Q: An arginine stands on one strand of this target, beside a hydrophobic patch. The protein is a T9SS type A sorting domain-containing protein from Aquimarina sp. RZ0, and the binder is a nanobody, numbered sequentially rather than by an antibody scheme.

Target: MLMFVLYIIDNNDTFDGINIYPNPIISTISISLEEINDSSVQIMNIIGNVIIDKKMESKMTHIDLQDMPKGMYLMRIRSNNKTVIKKVIKE

Starting binder: QVQLVESGGGSVQAGGSLRLSCAASGYTDGVIQMGWFRQAPGKEREGVAALIPVFDITYYADSVKGRFTVSLDNAKNTVYLQMNSLKPEDTALYYCAASETPSGGVPPPETVNYWGQGTQVTVSA

Here is the predicted structure of the unmutated complex.
């Protein structure tokens, strides 16, 4: 088993040098990366519609989600051959 | 780049139970949804059950609700389908499936990114 983990990541997590906070979110989410190598973030709803699709050009990214409906979302961060999947709750 | 290997198929009498397993390997970090499909002879492949671990959501086809349960063992990277109260019409080739996009229900086959080889389930009257 080379690289395999299917798991649920919750709350303010650090994973492979990626920090995501706060969660739950009221208005803004912050994403911190150790390095920028072809990095991107997507936020999608539970039926797969992509709401946010943004290239990350800095080690710190802030995304304004104030106008996003309250609910449960999936965040996918791709960076340097890594993919991180997190549950994000907008309140 | 994701490999799915099913096991646990076989023959059983109506009313019996089987548990299918699907071991996933490779670069699975982008996989969001896992599930099971089946194809009976002469029929189209149909979704049976799906699971989105990050949301703790499961979906089931109406024909299997209350009889089948999909689950995940994260430590083993293995998805299971527990099949109880089996009927002859459950006879089919069962496929494990993985997707990088969630669905709003039992997924159509065109949304699947990775397929297993299939394992036969035969339910005799």
């Amino acid at each position: 088993m080379l690289m395999f983990v299917l798991y649920i990541i919750d709350n303010n997590d650090t994973f492979d040098g990626i920090n995501i906070y706060p969660n739950p979110i009221i208005s803004t989410i912050s994403i911190s990366l150790e390095e920028i190598n072809d990095s991107s973030v997507q936020i999608m709803n539970i039926i797969g519609n992509v709401i946010i699709d943004k290239k990350m050009e800095s080690k710190m990214t802030h995304i304004d989600l104030q106008d996003m409906p309250k609910g449960m979302y999936l965040m996918r961060i791709r960076s340097n051959n890594k993919t991180v999947i997190k549950k994000v709750i907008k309140e | 780049q994701v490999q799915l290997v099913e096991s646990g198929g076989g023959s059983v009498q109506a009313g019996g139970s089987l548990r299918l397993s699907c071991a996933a390997s490779g670069y699975t970090d982008g996989v969001i949804q896992m599930g099971w499909f089946r194809q009976a002879p002469g029929k189209e492949r149909e979704g049976v059950a799906a699971l989105i671990p990050v949301f703790d959501i499961t979906y089931y086809a109406d024909s299997v609700k209350g009889r089948f349960t999909v689950s995940l063992d994260n430590a083993k990277n293995t998805v299971y389908l527990q099949m109880n109260s089996l009927k002859p019409e459950d006879t089919a080739l069962y496929y494990c499936a993985a997707s990088e996009t969630p669905s709003g229900g039992v997924p159509p086959p065109e949304t699947v990114n990775y397929w297993g080889q299939g394992t036969q389930v035969t339910v005799s009257a």

How certain are the answers?

A: Every structure, gain and loss here is a computational estimate, not a measurement. Each step mutates the template, the best binder so far.

Q: The first step is V31->R/F55->Y. Binder V31 grazes target L6 and I85, while F55, in CDR2, rests against target I46, M72, Y73, L74 and K87. True or false: predicted binding weakens.

A: True, and greatly. No reliable pose emerges. Added charge and a hydroxyl may suit these largely hydrophobic neighbors poorly.

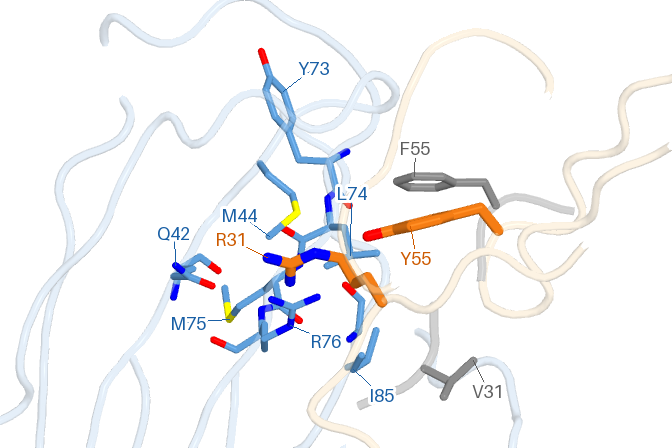
V31->R/F55->Y overlaid on the earlier pose near target Y73, L74 and I85, with old side chains gray, new ones orange and target residues blue. Each close-up shows one of several predicted models, with close polar atoms joined by dashes; the description keeps to bonds found in a majority of the models.

Q: Binder P53 brushes target I8; E100, in CDR3, forms a salt bridge with target R78 and a hydrogen bond from its backbone to R76. Does P53->Q/E100->Q make a better binder?

A: No, a worse one is predicted. Q53 finds no lasting partner, and Q100 keeps the backbone bond but loses the salt bridge, a plausible cost.

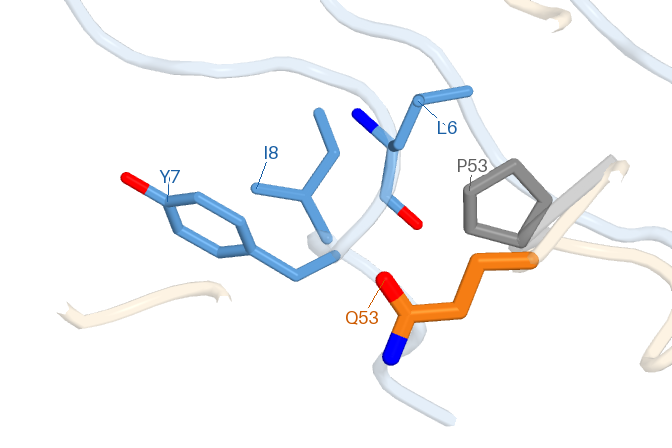
P53->Q near target L6, Y7 and I8.

Q: Binder G26 has no stable contact, V31 is peripheral, and F55 covers the hydrophobic patch. Is G26->L/V31->H/F55->Y likely to reinforce the interaction?

A: No, it is likely undermined badly, with no dependable pose. Tyrosine at 55 is again suspect, but never appears alone.

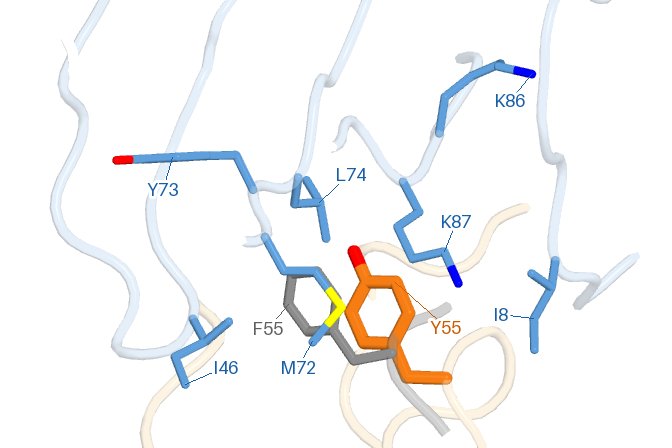
F55->Y overlaid on the earlier pose near target I46, M72 and L74.

Q: Next is D29->E/P53->Y. Binder D29, in CDR1, leans on target T83 and hydrogen-bonds to its backbone; P53 skims target I8. True or false: modelled binding drops.

A: True. E29 keeps those contacts and adds target K82, Y53 meets target F4 and V5, and binder Y27 bonds to target N81. Binder V54 leaves target K86, but the contacts don't clearly explain the decline.

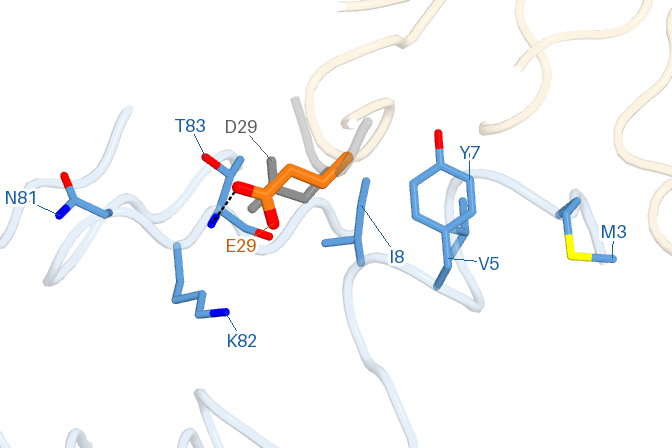
D29->E near target N81, K82 and T83.

Q: Does D29->G/I57->K improve the binder? D29 holds target T83, and I57 just reaches target M72.

A: No, it is computed to be worse. The pose moves, K57 remains marginal, and G29 loses the hydrogen bond, which may have steadied CDR1.

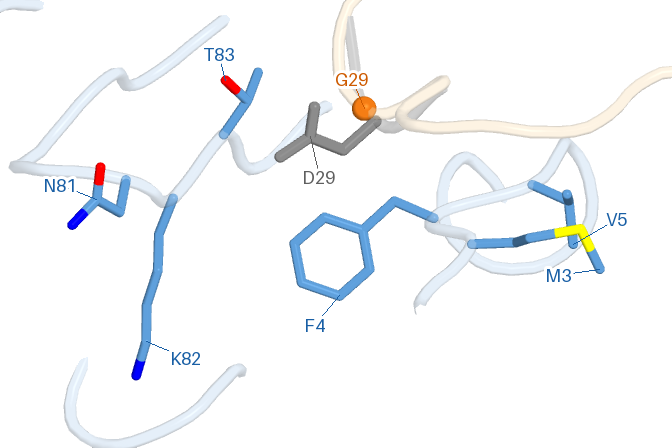
D29->G near target N81, K82 and T83.

Q: Binder S103 and G104, in CDR3, lightly touch target loop residues I46 and I47. Is S103->T/G104->D likely to strengthen the interaction?

A: No, likely to weaken it, and the pose is uncertain. This turn may need glycine's flexibility.

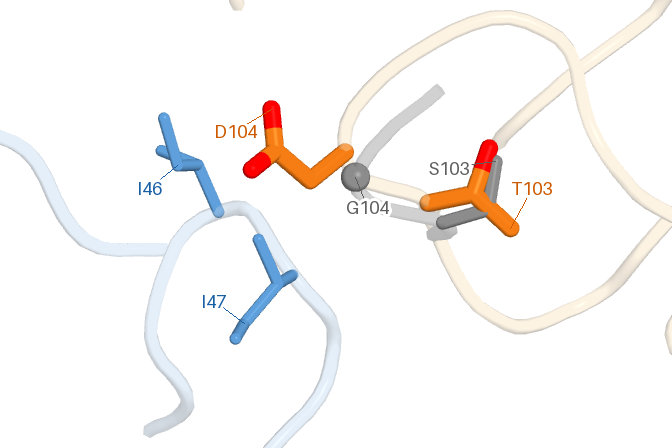
S103->T/G104->D beside target I46 and I47.

Q: Now T28->I/G30->D/T101->L. Binder T28 lies against target F4, G30 grazes target R76, T83 and I85, and T101 sits on target G48. True or false: predicted binding suffers.

A: False; it improves, and this becomes the template. In a shifted pose, D30 takes over the target R78 salt bridge from binder E100, bonds to target T83, and bonds through its backbone to R76. Binder L101 and I32 meet target M44, while binder P102 and G104 pair backbones with target G48 and I46. I28 has no lasting contact, and binder D29 loses its hydrogen bond. Charge pairing and hydrophobic packing probably both help.

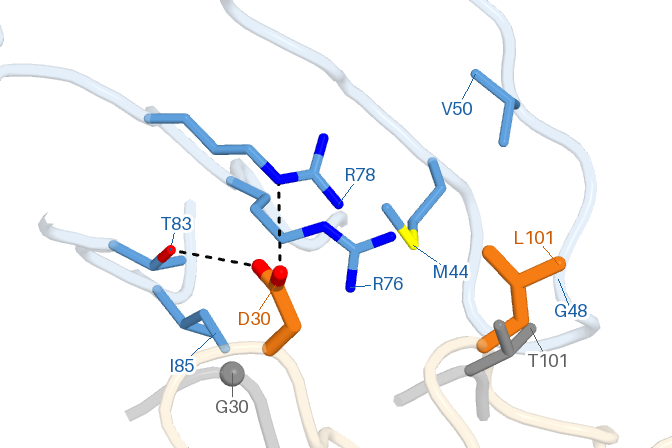
G30->D/T101->L near target M44, R76 and R78.

Q: Binder D30 now pairs with target R78, L101 covers target M44, and S103 skims the target loop. Does D30->N/L101->G/S103->N make a better binder?

A: No, a poorer one in the model. N30 hydrogen-bonds to both arginines but cannot form a salt bridge, G101 leaves M44, and N103 stays peripheral. Lost charge and lost packing could each matter.

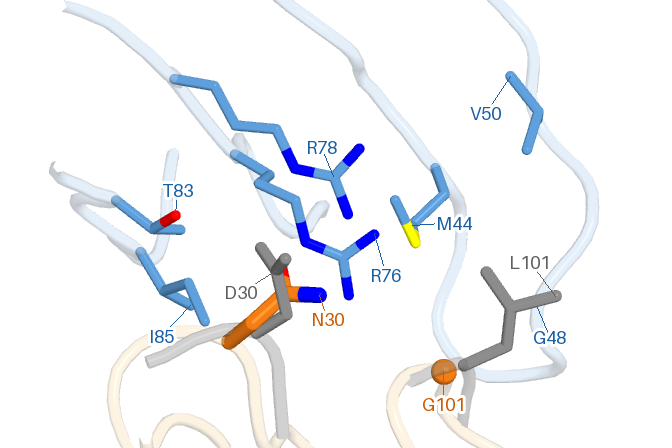
D30->N/L101->G near target M44, R76 and R78.

Q: Binder I32 contacts target M44 and L74, and F55 occupies the neighboring patch. Is I32->K/F55->W likely to reinforce binding?

A: No, likely to undermine it severely; no trustworthy pose remains. Lysine may bury a charge, and tryptophan may be too bulky.

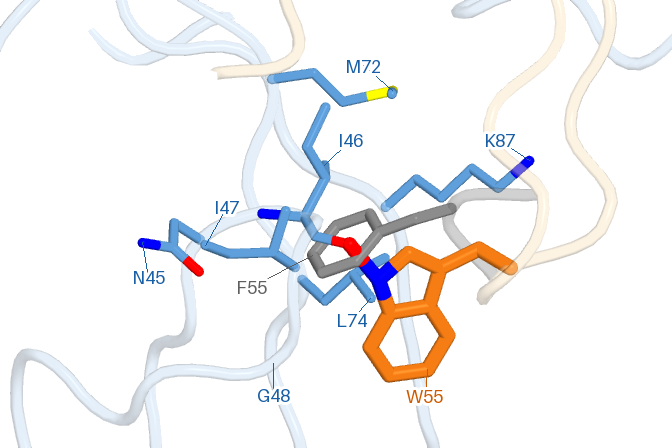
F55->W near target I46, M72 and L74.

Q: F55->E/S103->L changes that same binder phenylalanine and the serine beside target I46 and I47. True or false: expected binding falls.

A: True, steeply, and the binder cannot be placed reliably. A carboxylate probably fits poorly against target M72 and L74, though L103 may contribute.

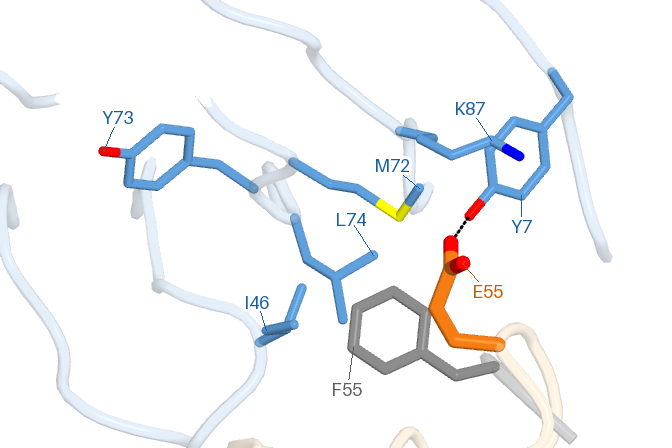
F55->E near target M72, L74 and K87.

Q: Binder V31 brushes target I85, I57 now rests on target I46, and G104 pairs with the I46 backbone. Does V31->F/I57->E/G104->D give a better binder?

A: No, the prediction is far worse. F31 stays marginal, E57 loses contact, and both CDR3 backbone bonds to the target loop disappear. Again, position 104 may need glycine.

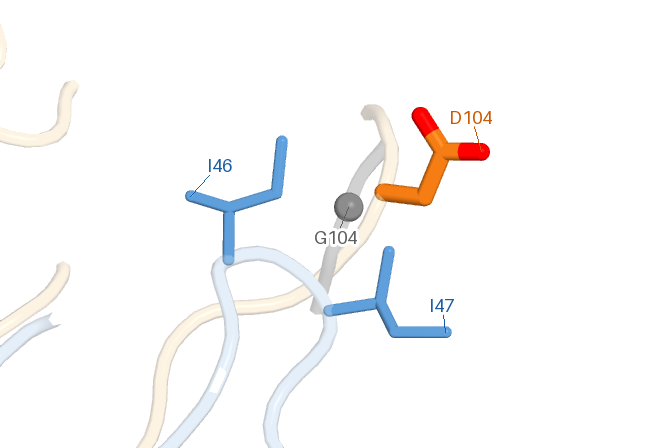
G104->D beside target I46 and I47.

Q: Binder D30 engages target R76, R78 and T83, while Y59 grazes target I46. Is D30->S/Y59->S likely to tighten the interaction?

A: No, likely to loosen it. S30 retains only its backbone bond, S59 makes no stable contact, and binder G104 releases target I46. The missing negative charge is a reasonable suspect.

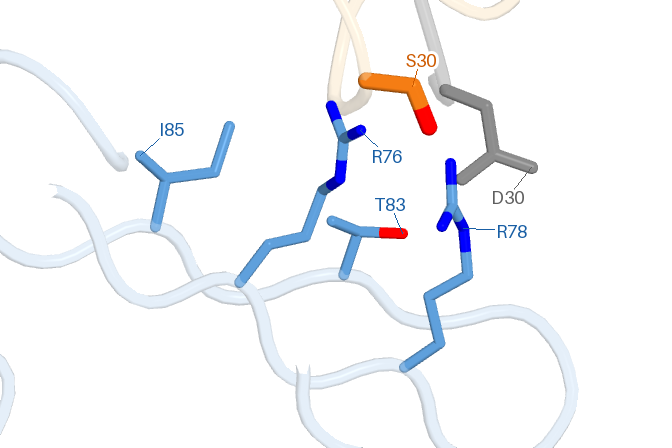
D30->S near target R76, R78 and T83.

Q: With V31->I/E100->T, the binder replaces a residue skimming target I85 and one whose backbone bonds to target R76. True or false: predicted binding declines.

A: False; it strengthens, giving a new template. Both positions keep their contacts. Binder D30 now packs against R76 and forms salt bridges with both arginines, although its bond to target T83 and binder P102's bond to target G48 disappear. A shorter side chain at 100 may leave D30 more room.

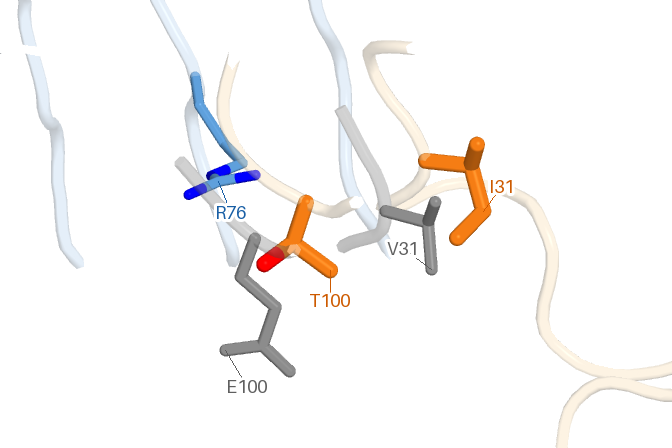
V31->I/E100->T near target R76.

Q: Binder F55 still spans the hydrophobic patch, and D56 has no regular partner. Does F55->N/D56->E make the binder better?

A: No, it is modelled as worse. N55 touches only target M72 and K87, E56 stays free, and binder I32 and V54 also leave target L74. A small polar residue probably supports this cluster poorly.

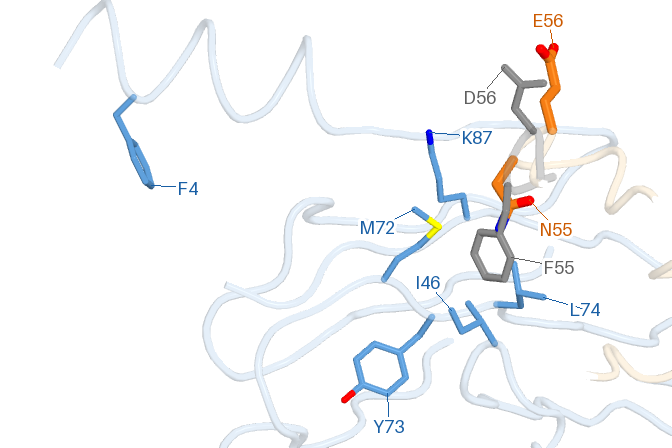
F55->N/D56->E near target M72, L74 and K87.

Q: Binder P53 grazes target L6, and V54 nestles among target L74, I85, K86 and K87. Is P53->V/V54->R likely to reinforce the interaction?

A: No, likely to damage it greatly. The pose moves, V53 is out of contact, R54 merely brushes I85, and binder F55 loses much of its packing. Arginine is probably too long and too positive beside those lysines.

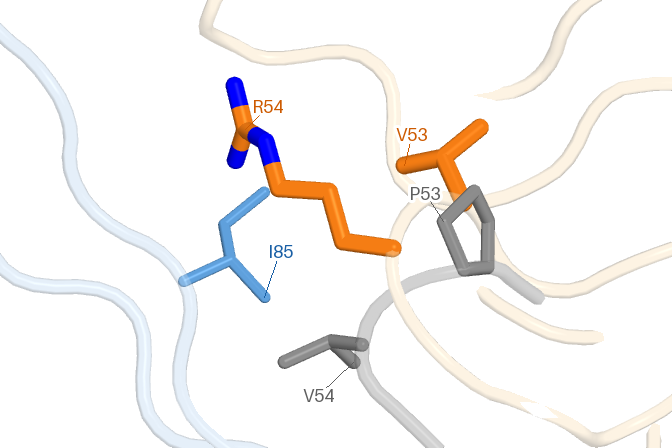
P53->V/V54->R near target I85, with the old binder overlaid on the new pose.

Q: Next, D30->T/P53->Y. Binder D30 bridges target R76 and R78, and P53 lies near target L6. True or false: computed binding weakens.

A: True, by a wide margin. T30 only skims the arginines, and Y53 has no stable partner. Losing the salt bridges likely hurts, as might replacing the rigid proline.

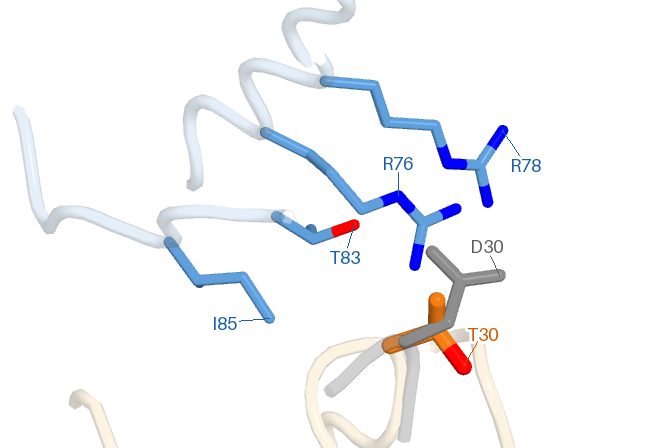
D30->T near target R76, R78 and T83.

Q: Binder F55 contacts target I46, M72, Y73, L74 and K87; the T100 backbone bonds to target R76. Does F55->L/T100->D make a better binder?

A: Yes, by prediction, and it becomes the template. L55 keeps M72, L74 and K87 while giving up I46 and Y73, and D100 keeps the backbone bond. Leucine preserves hydrophobicity and aspartate may suit the positive surroundings, but the contacts don't establish why the pair helps.

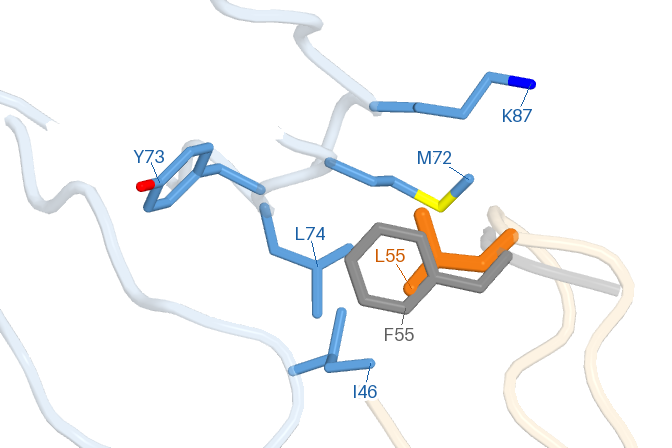
F55->L near target M72, L74 and K87.

Q: Which design is best overall?

A: That one, carrying T28->I/G30->D/V31->I/F55->L/E100->D/T101->L. It is predicted to bind far better than the start, with a confidently modelled interface.

Final binder: QVQLVESGGGSVQAGGSLRLSCAASGYIDDIIQMGWFRQAPGKEREGVAALIPVLDITYYADSVKGRFTVSLDNAKNTVYLQMNSLKPEDTALYYCAASDLPSGGVPPPETVNYWGQGTQVTVSA

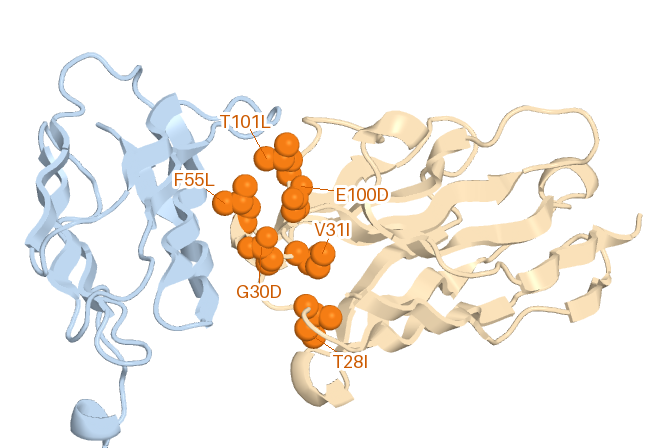
The final complex, with the target pale blue, the binder pale orange and side chains that differ from the start as orange spheres.

Q: What does this target want from a binder?

A: The predictions favor aspartate at binder position 30, facing target R76 and R78, and a short residue at 100 whose backbone bonds to R76. They favor hydrophobic binder residues I32, V54, L55, L101 and P102 across target M44, M72, L74 and I85. Binder G104 pairs with the target I46 backbone, while binder Y27 and D29 meet target T83.

Designs fare worse with a neutral replacement for binder D30, a positive charge at 32 or 54, a polar or larger residue at 55, aspartate at 104, or substitutions at P53. Because mutations always come in groups, each individual preference remains an inference.